Researcher: The target is a two-domain glycosyltransferase from Gammaproteobacteria, possibly just one domain of it: MSNRLSVVMIAKNAADLLPDCLGSVSWADEIIVLDSGSTDNTVELARGLGAQVYTHTDWRGYGIQRQRAQDYATGDWVFDDRYR

The starting binder is a nanobody: QVQLVESGGGVVQTGDSLMLSCTVSGHTSSIFAYGWFRQTPRKQREFVAAINRRKGYTIYGNSVKGRFTVSRDNAKNMVYLRMNSLKPEDTAVYFCAVKLSSLAPIQRRDRYDYWGQGTQVTVSS

A model of the two together, with the target as the first chain:
């Protein structure tokens, strides 16, 4: 059994926070960022740091956005890094 | 296909600054990111800093954040690590490394494809 770990997080206009957030999960095999419709360089920054970014602008609450992000994860275990 | 040579290591005192350089040669157009890692005896290589080649986005390990700065010069194929406010805990062999793939986080040591031989930094109290 593979022990791959995915980290998922939700982000919108989070360019100034992302390096710290991503740095705190250096142990992750995969990082999924669910973008809620950023207008700053959040998406480009996240991708440039090695995250996989998917955009869903249809905000229906944190729970739905978290589920959307988790659905993209490919790891055996999924860690939800709440907020941003 | 990519070769890396670190330089600039040495013996310094607590509180000093030092700049490490890494000369990168070979097929550099395919490089996604550069990383700096360090190794002490009895520990695995620790992530220090990384920089995305195209856009220059950076990420730092918690123990060096605010003290170290990574940069690169794509025209010269150089990568730099400026180390300020050095502490004895920063004593290590420092390695630069190249990551070709965009598919894993740039702080992940095991996803780097090419490594230099390392340069020793020793910080005296």

How does it sit?

Modeller: Structures and binding changes here are all computed, not measured. Numbering runs sequentially along each chain.

CDR1's Phe32 rests against target Gly48 and Gly50. In CDR2, Asn52 hydrogen-bonds to target Gly48, Lys55 and Tyr57 engage target Glu44, and Ile59 meets target Leu22 and Gly23. Framework Lys65 pairs with target Asp20. CDR3's Pro105, Ile106, Gln107 and Arg108 reach target Ile31, Leu49, Ser26 and Asp29, respectively.

Researcher: Suppose the binder carries F32P+P105E. Does it bind more poorly?

Modeller: Yes, predicted binding is far poorer. No reliable pose emerges. Proline removes the aromatic ring beside the target's glycines, while glutamate would put charge against hydrophobic target Ile31.

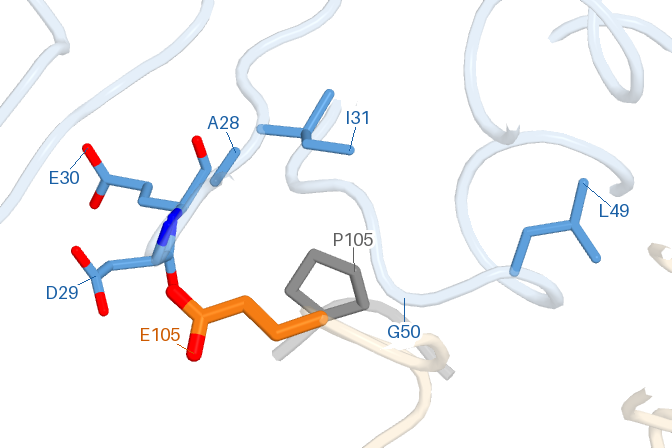
P105E overlaid on the earlier pose near target Asp29 and Ile31, with the old side chain gray, the new orange and target residues blue. The close-ups each come from a single predicted structure, whose polar contacts are dashed; the discussion ignores those that don't recur across predictions.

Researcher: Is F32W+R108V likely to strengthen binding?

Modeller: No, it is predicted to weaken it, and the pose is uncertain. Valine cannot reproduce Arg108's salt bridge to target Asp29, and tryptophan may fit less well over the target's glycines.

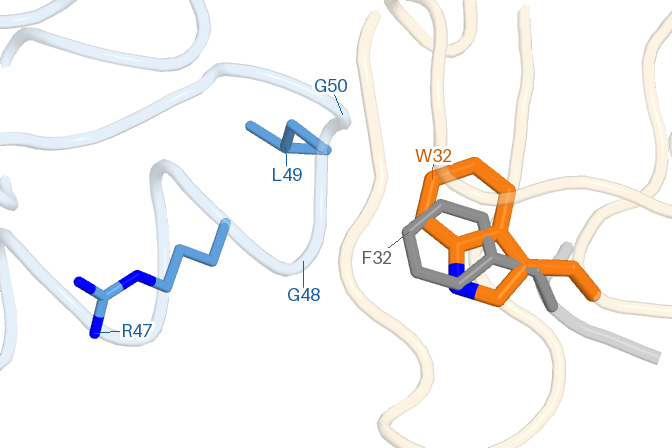
F32W beside target Gly48 and Gly50.

Researcher: K55Y+A104G would impair recognition. True?

Modeller: Not true; predicted recognition improves, making this the incumbent, our best design so far. Tyr55 touches target Glu44 without lysine's salt bridge. Where alanine only grazed the target, Gly104 forms a backbone hydrogen bond with target Gly50, perhaps through added flexibility. Binder Leu103 gains contact with target Gln52, though Ile106 loses its backbone bond to target Leu49.

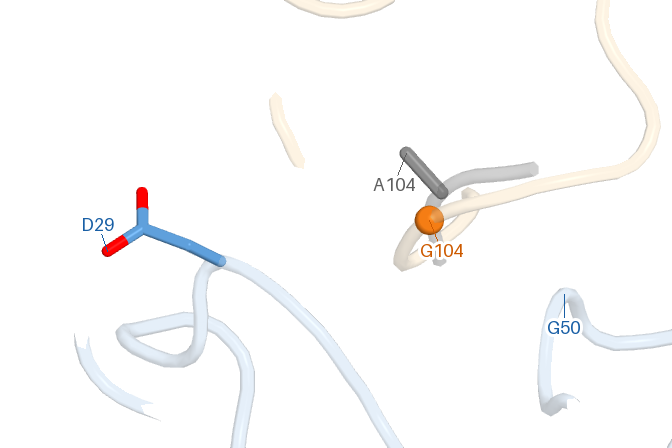
A104G beside target Asp29 and Gly50.

Researcher: Does F32D+P105G compromise recognition?

Modeller: Yes, severely in the prediction, which cannot place the binder confidently. Both substitutions remove nonpolar surface, plausibly costing the packing against target Gly48, Gly50 and Ile31.

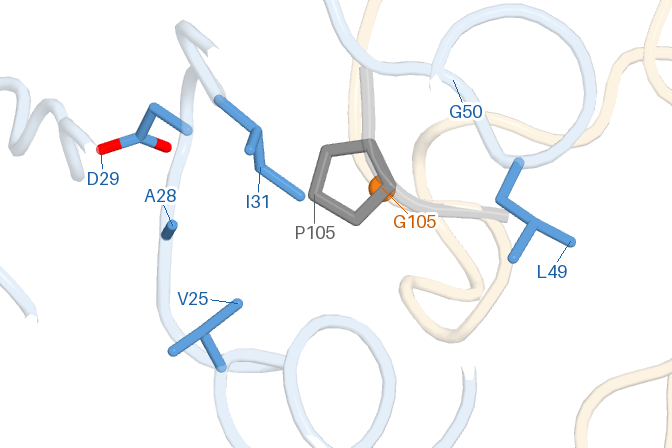
P105G overlaid on the earlier pose near target Val25 and Ile31.

Researcher: With S102T+G104N, would binding be poorer?

Modeller: Yes, much poorer as modelled, with no dependable pose. Ser102 only brushes the target, whereas Gly104 bonds to target Gly50, an approach that asparagine might obstruct.

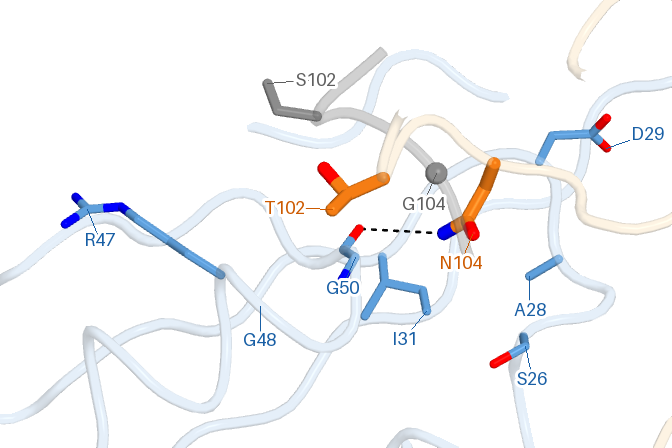
S102T+G104N near target Asp29, Arg47 and Gly50.

Researcher: Is S102N+P105L likely to strengthen binding?

Modeller: Yes, predicted binding improves, and both substitutions join the incumbent. Proline touched target Ile31; leucine also reaches target Leu22 and Val25, apparently filling a hydrophobic patch. Binder Ile106 regains its backbone bond to target Leu49, while position 102 stays peripheral.

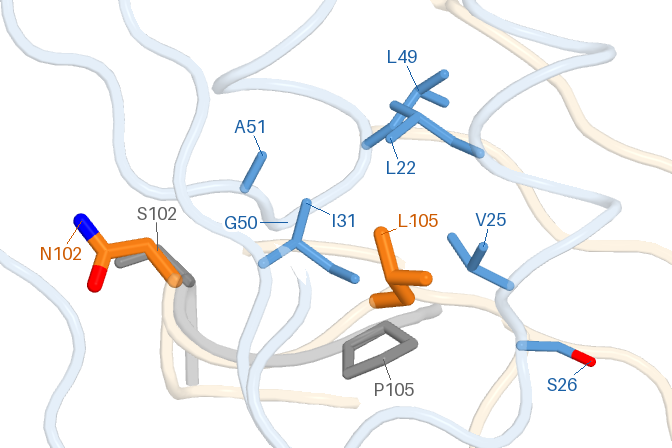
S102N+P105L near target Leu22, Val25, Ile31 and Gly50.

Researcher: N52Y+Y55K would impair recognition. True?

Modeller: True, computed recognition falls sharply, leaving the pose unresolved. Tyrosine may be too large where Asn52 bonds to target Gly48's backbone. Lysine simply restores the starting residue beside target Glu44.

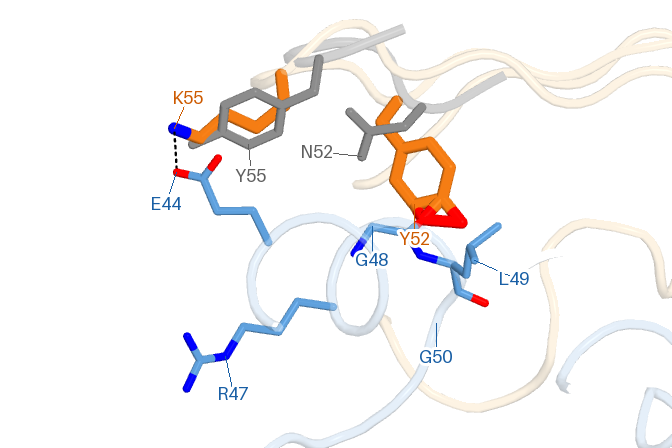
N52Y+Y55K near target Glu44 and Gly48.

Researcher: Does T58I+G104K compromise recognition?

Modeller: Yes, a large loss is predicted, without a trustworthy pose. Thr58 hardly meets target Leu49. Lysine might crowd Gly104's backbone contact with target Gly50, though this trial cannot separate the substitutions.

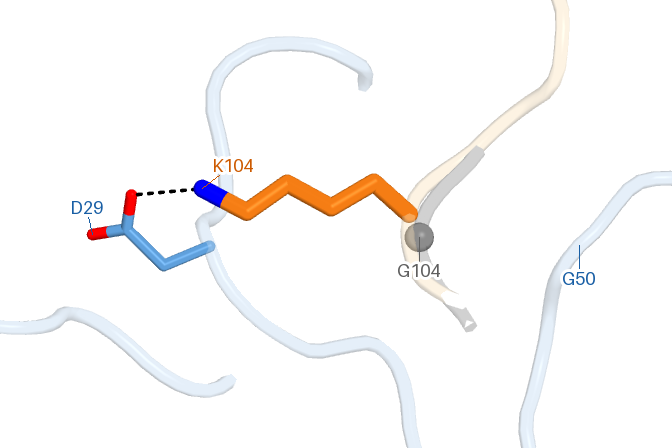
G104K beside target Asp29 and Gly50.

Researcher: Suppose L105I+I106N were present. A poorer binder?

Modeller: Yes, far poorer by prediction, and its placement is unclear. Isoleucine branches nearer the backbone and may fit Leu105's patch badly, while asparagine puts a polar group where Ile106 meets target Leu49.

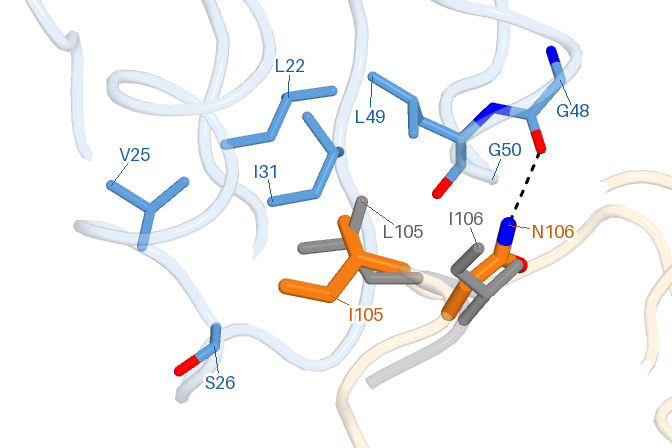
L105I+I106N near target Leu22, Ile31 and Leu49.

Researcher: Is L105F+Q107Y likely to strengthen binding?

Modeller: No, expected binding is much weaker, with no convincing pose. Phenylalanine may overfill the hydrophobic patch, and tyrosine probably sacrifices Gln107's hydrogen bond to target Leu22's backbone.

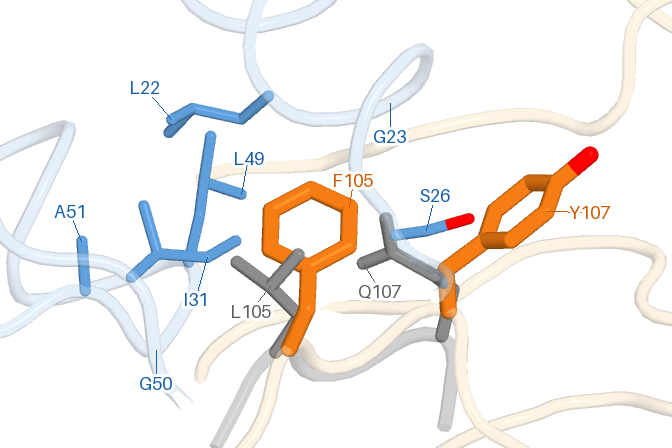
L105F+Q107Y near target Leu22, Ser26 and Ile31.

Researcher: F32S+L105Y would impair recognition. True?

Modeller: True, and heavily, according to the prediction. The pose is uncertain, but serine likely uncovers target Gly48 and Gly50, while tyrosine brings bulk and a hydroxyl to Leu105's nonpolar site.

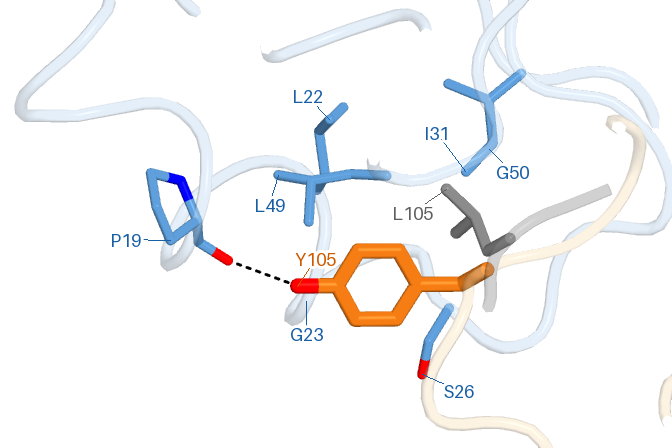
L105Y near target Leu22, Ile31 and Leu49.

Researcher: Does R54E+R111K compromise recognition?

Modeller: No, modelled recognition improves, and both are carried forward. Position 54 has no steady target contact before or after. Lys111 only grazes target Asp29, losing arginine's packing and hydrogen bond there, while Gln107 gains a hydrogen bond to target Ser26. These contacts do not clearly explain the gain.

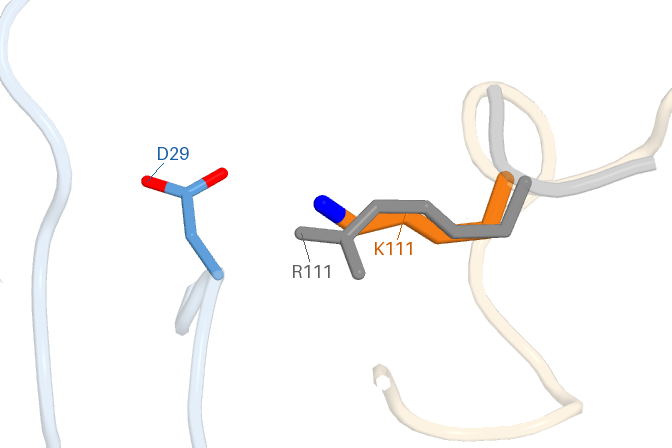
R111K beside target Asp29.

Researcher: With I106Y+R108I, would binding be poorer?

Modeller: Yes, predicted binding drops steeply, and no pose is credible. Isoleucine cannot supply Arg108's salt bridge or its hydrogen bonds to the backbone of target Ser26, Trp27 and Ala28. Tyrosine may also disturb the fit against target Leu49.

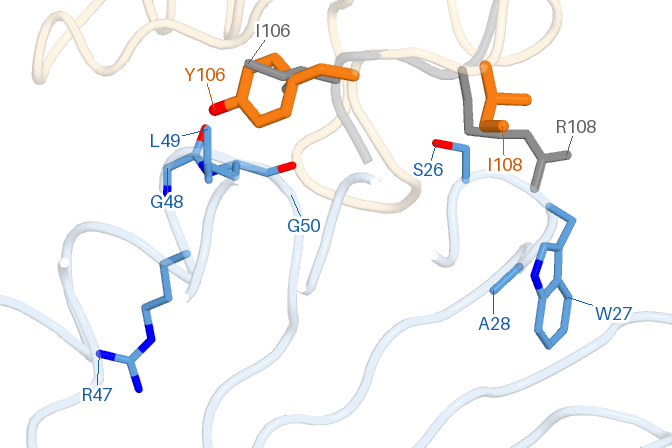
I106Y+R108I overlaid on the earlier pose near target Ser26, Ala28 and Leu49.

Researcher: Is G104K+L105G likely to strengthen binding?

Modeller: No, computed binding is far weaker, with placement unresolved. Lysine adds bulk beside target Gly50, and glycine presumably leaves target Leu22, Val25 and Ile31 uncovered.

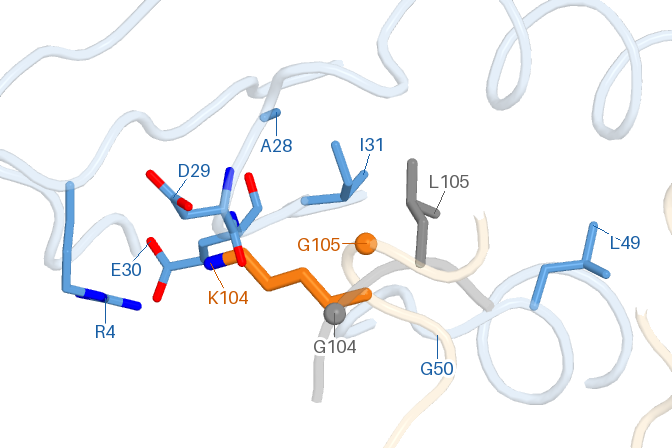
G104K+L105G overlaid on the earlier pose near target Asp29, Ile31 and Gly50.

Researcher: L103N+I106T would impair recognition. True?

Modeller: True, the predicted loss is large, and no firm pose appears. Both side chains become more polar, possibly weakening Leu103's packing against target Gln52 and Ile106's against target Leu49.

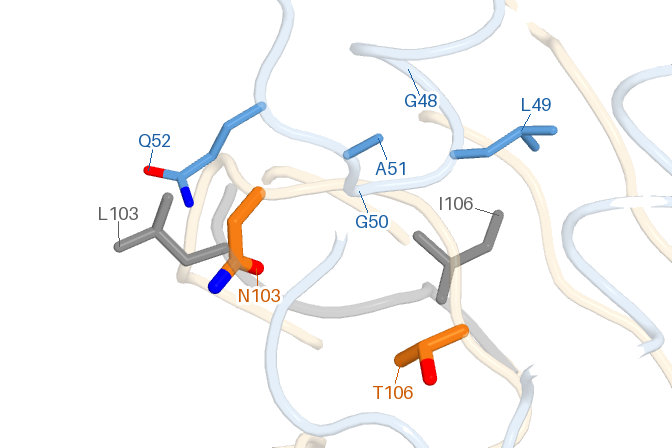
L103N+I106T overlaid on the earlier pose near target Leu49 and Gln52.

Researcher: Does Y57D+R108Q compromise recognition?

Modeller: Yes, greatly, as modelled. Tyr57's hydrogen bonds to target Asn41 and Glu44 give way to a negative charge near that glutamate. Gln108 still bonds to the backbone of target Ser26 and Ala28, but loses the salt bridge to target Asp29. Both changes seem ill suited to this acidic surface.

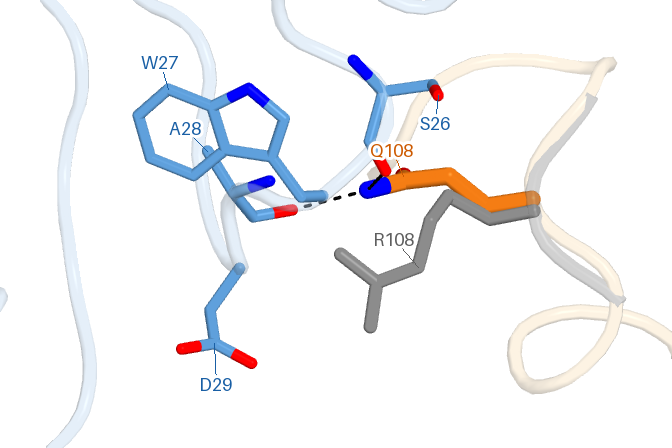
R108Q beside target Ser26, Trp27, Ala28 and Asp29.

Researcher: Suppose Y55K+N102S were present. Would binding suffer?

Modeller: No, it is predicted to be about as good, so the incumbent stays. Lys55 recovers its salt bridge to target Glu44, and either residue at 102 merely skims target Gly50. Unless these reversions offset each other, this suggests that A104G and P105L drive their trials' gains, and N52Y its trial's loss.

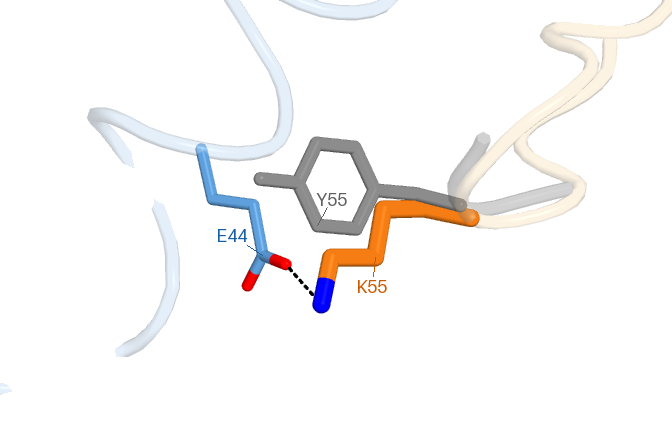
Y55K beside target Glu44.

Researcher: Is F32W+R108Y likely to strengthen binding?

Modeller: No, much weaker binding is expected, with no reliable pose. Tyrosine lacks Arg108's charge and multiple hydrogen-bond donors, and tryptophan may crowd target Gly48 and Gly50.

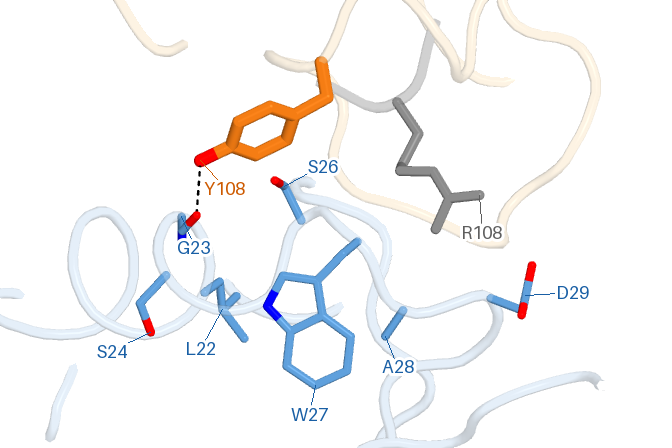
R108Y near target Ser26, Trp27, Ala28 and Asp29.

Researcher: Which design is best overall?

Modeller: The one carrying R54E+K55Y+S102N+A104G+P105L+R111K: QVQLVESGGGVVQTGDSLMLSCTVSGHTSSIFAYGWFRQTPRKQREFVAAINREYGYTIYGNSVKGRFTVSRDNAKNMVYLRMNSLKPEDTAVYFCAVKLSNLGLIQRRDKYDYWGQGTQVTVSS

It is predicted to bind far better than the start, with moderate confidence in its interface.

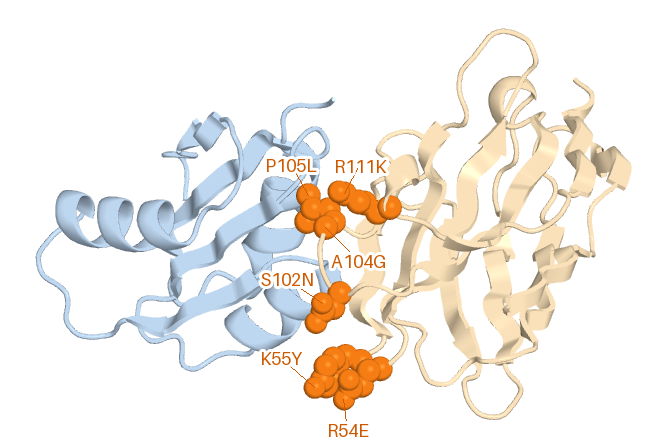
The whole final complex, with the target pale blue, the binder pale orange and side chains that differ from the start as orange spheres.

Researcher: What does this target want from a binder?

Modeller: The predictions favor a CDR3 that pairs its backbone with target Leu49 and Gly50, using hydrophobic Ile106 and tiny Gly104. Between them, Leu105 covers target Leu22, Val25 and Ile31, while Leu103 rests on target Gln52. Gln107 and Arg108 provide hydrogen bonds around target Ser26, with a positive charge for target Asp29.

Outside CDR3, they favor aromatic Phe32 over the target's glycines, compact Asn52 at target Gly48, and Tyr57 bonding to target Asn41 and Glu44. Binder positions 55 and 102 appear more tolerant.

They disfavor designs that add bulk at binder positions 52 or 104, put aromatics or glycine at 105, make 106 polar, replace Phe32 or Arg108, or place an acid against target Glu44. Because the substitutions come in pairs, each single-position preference remains an inference.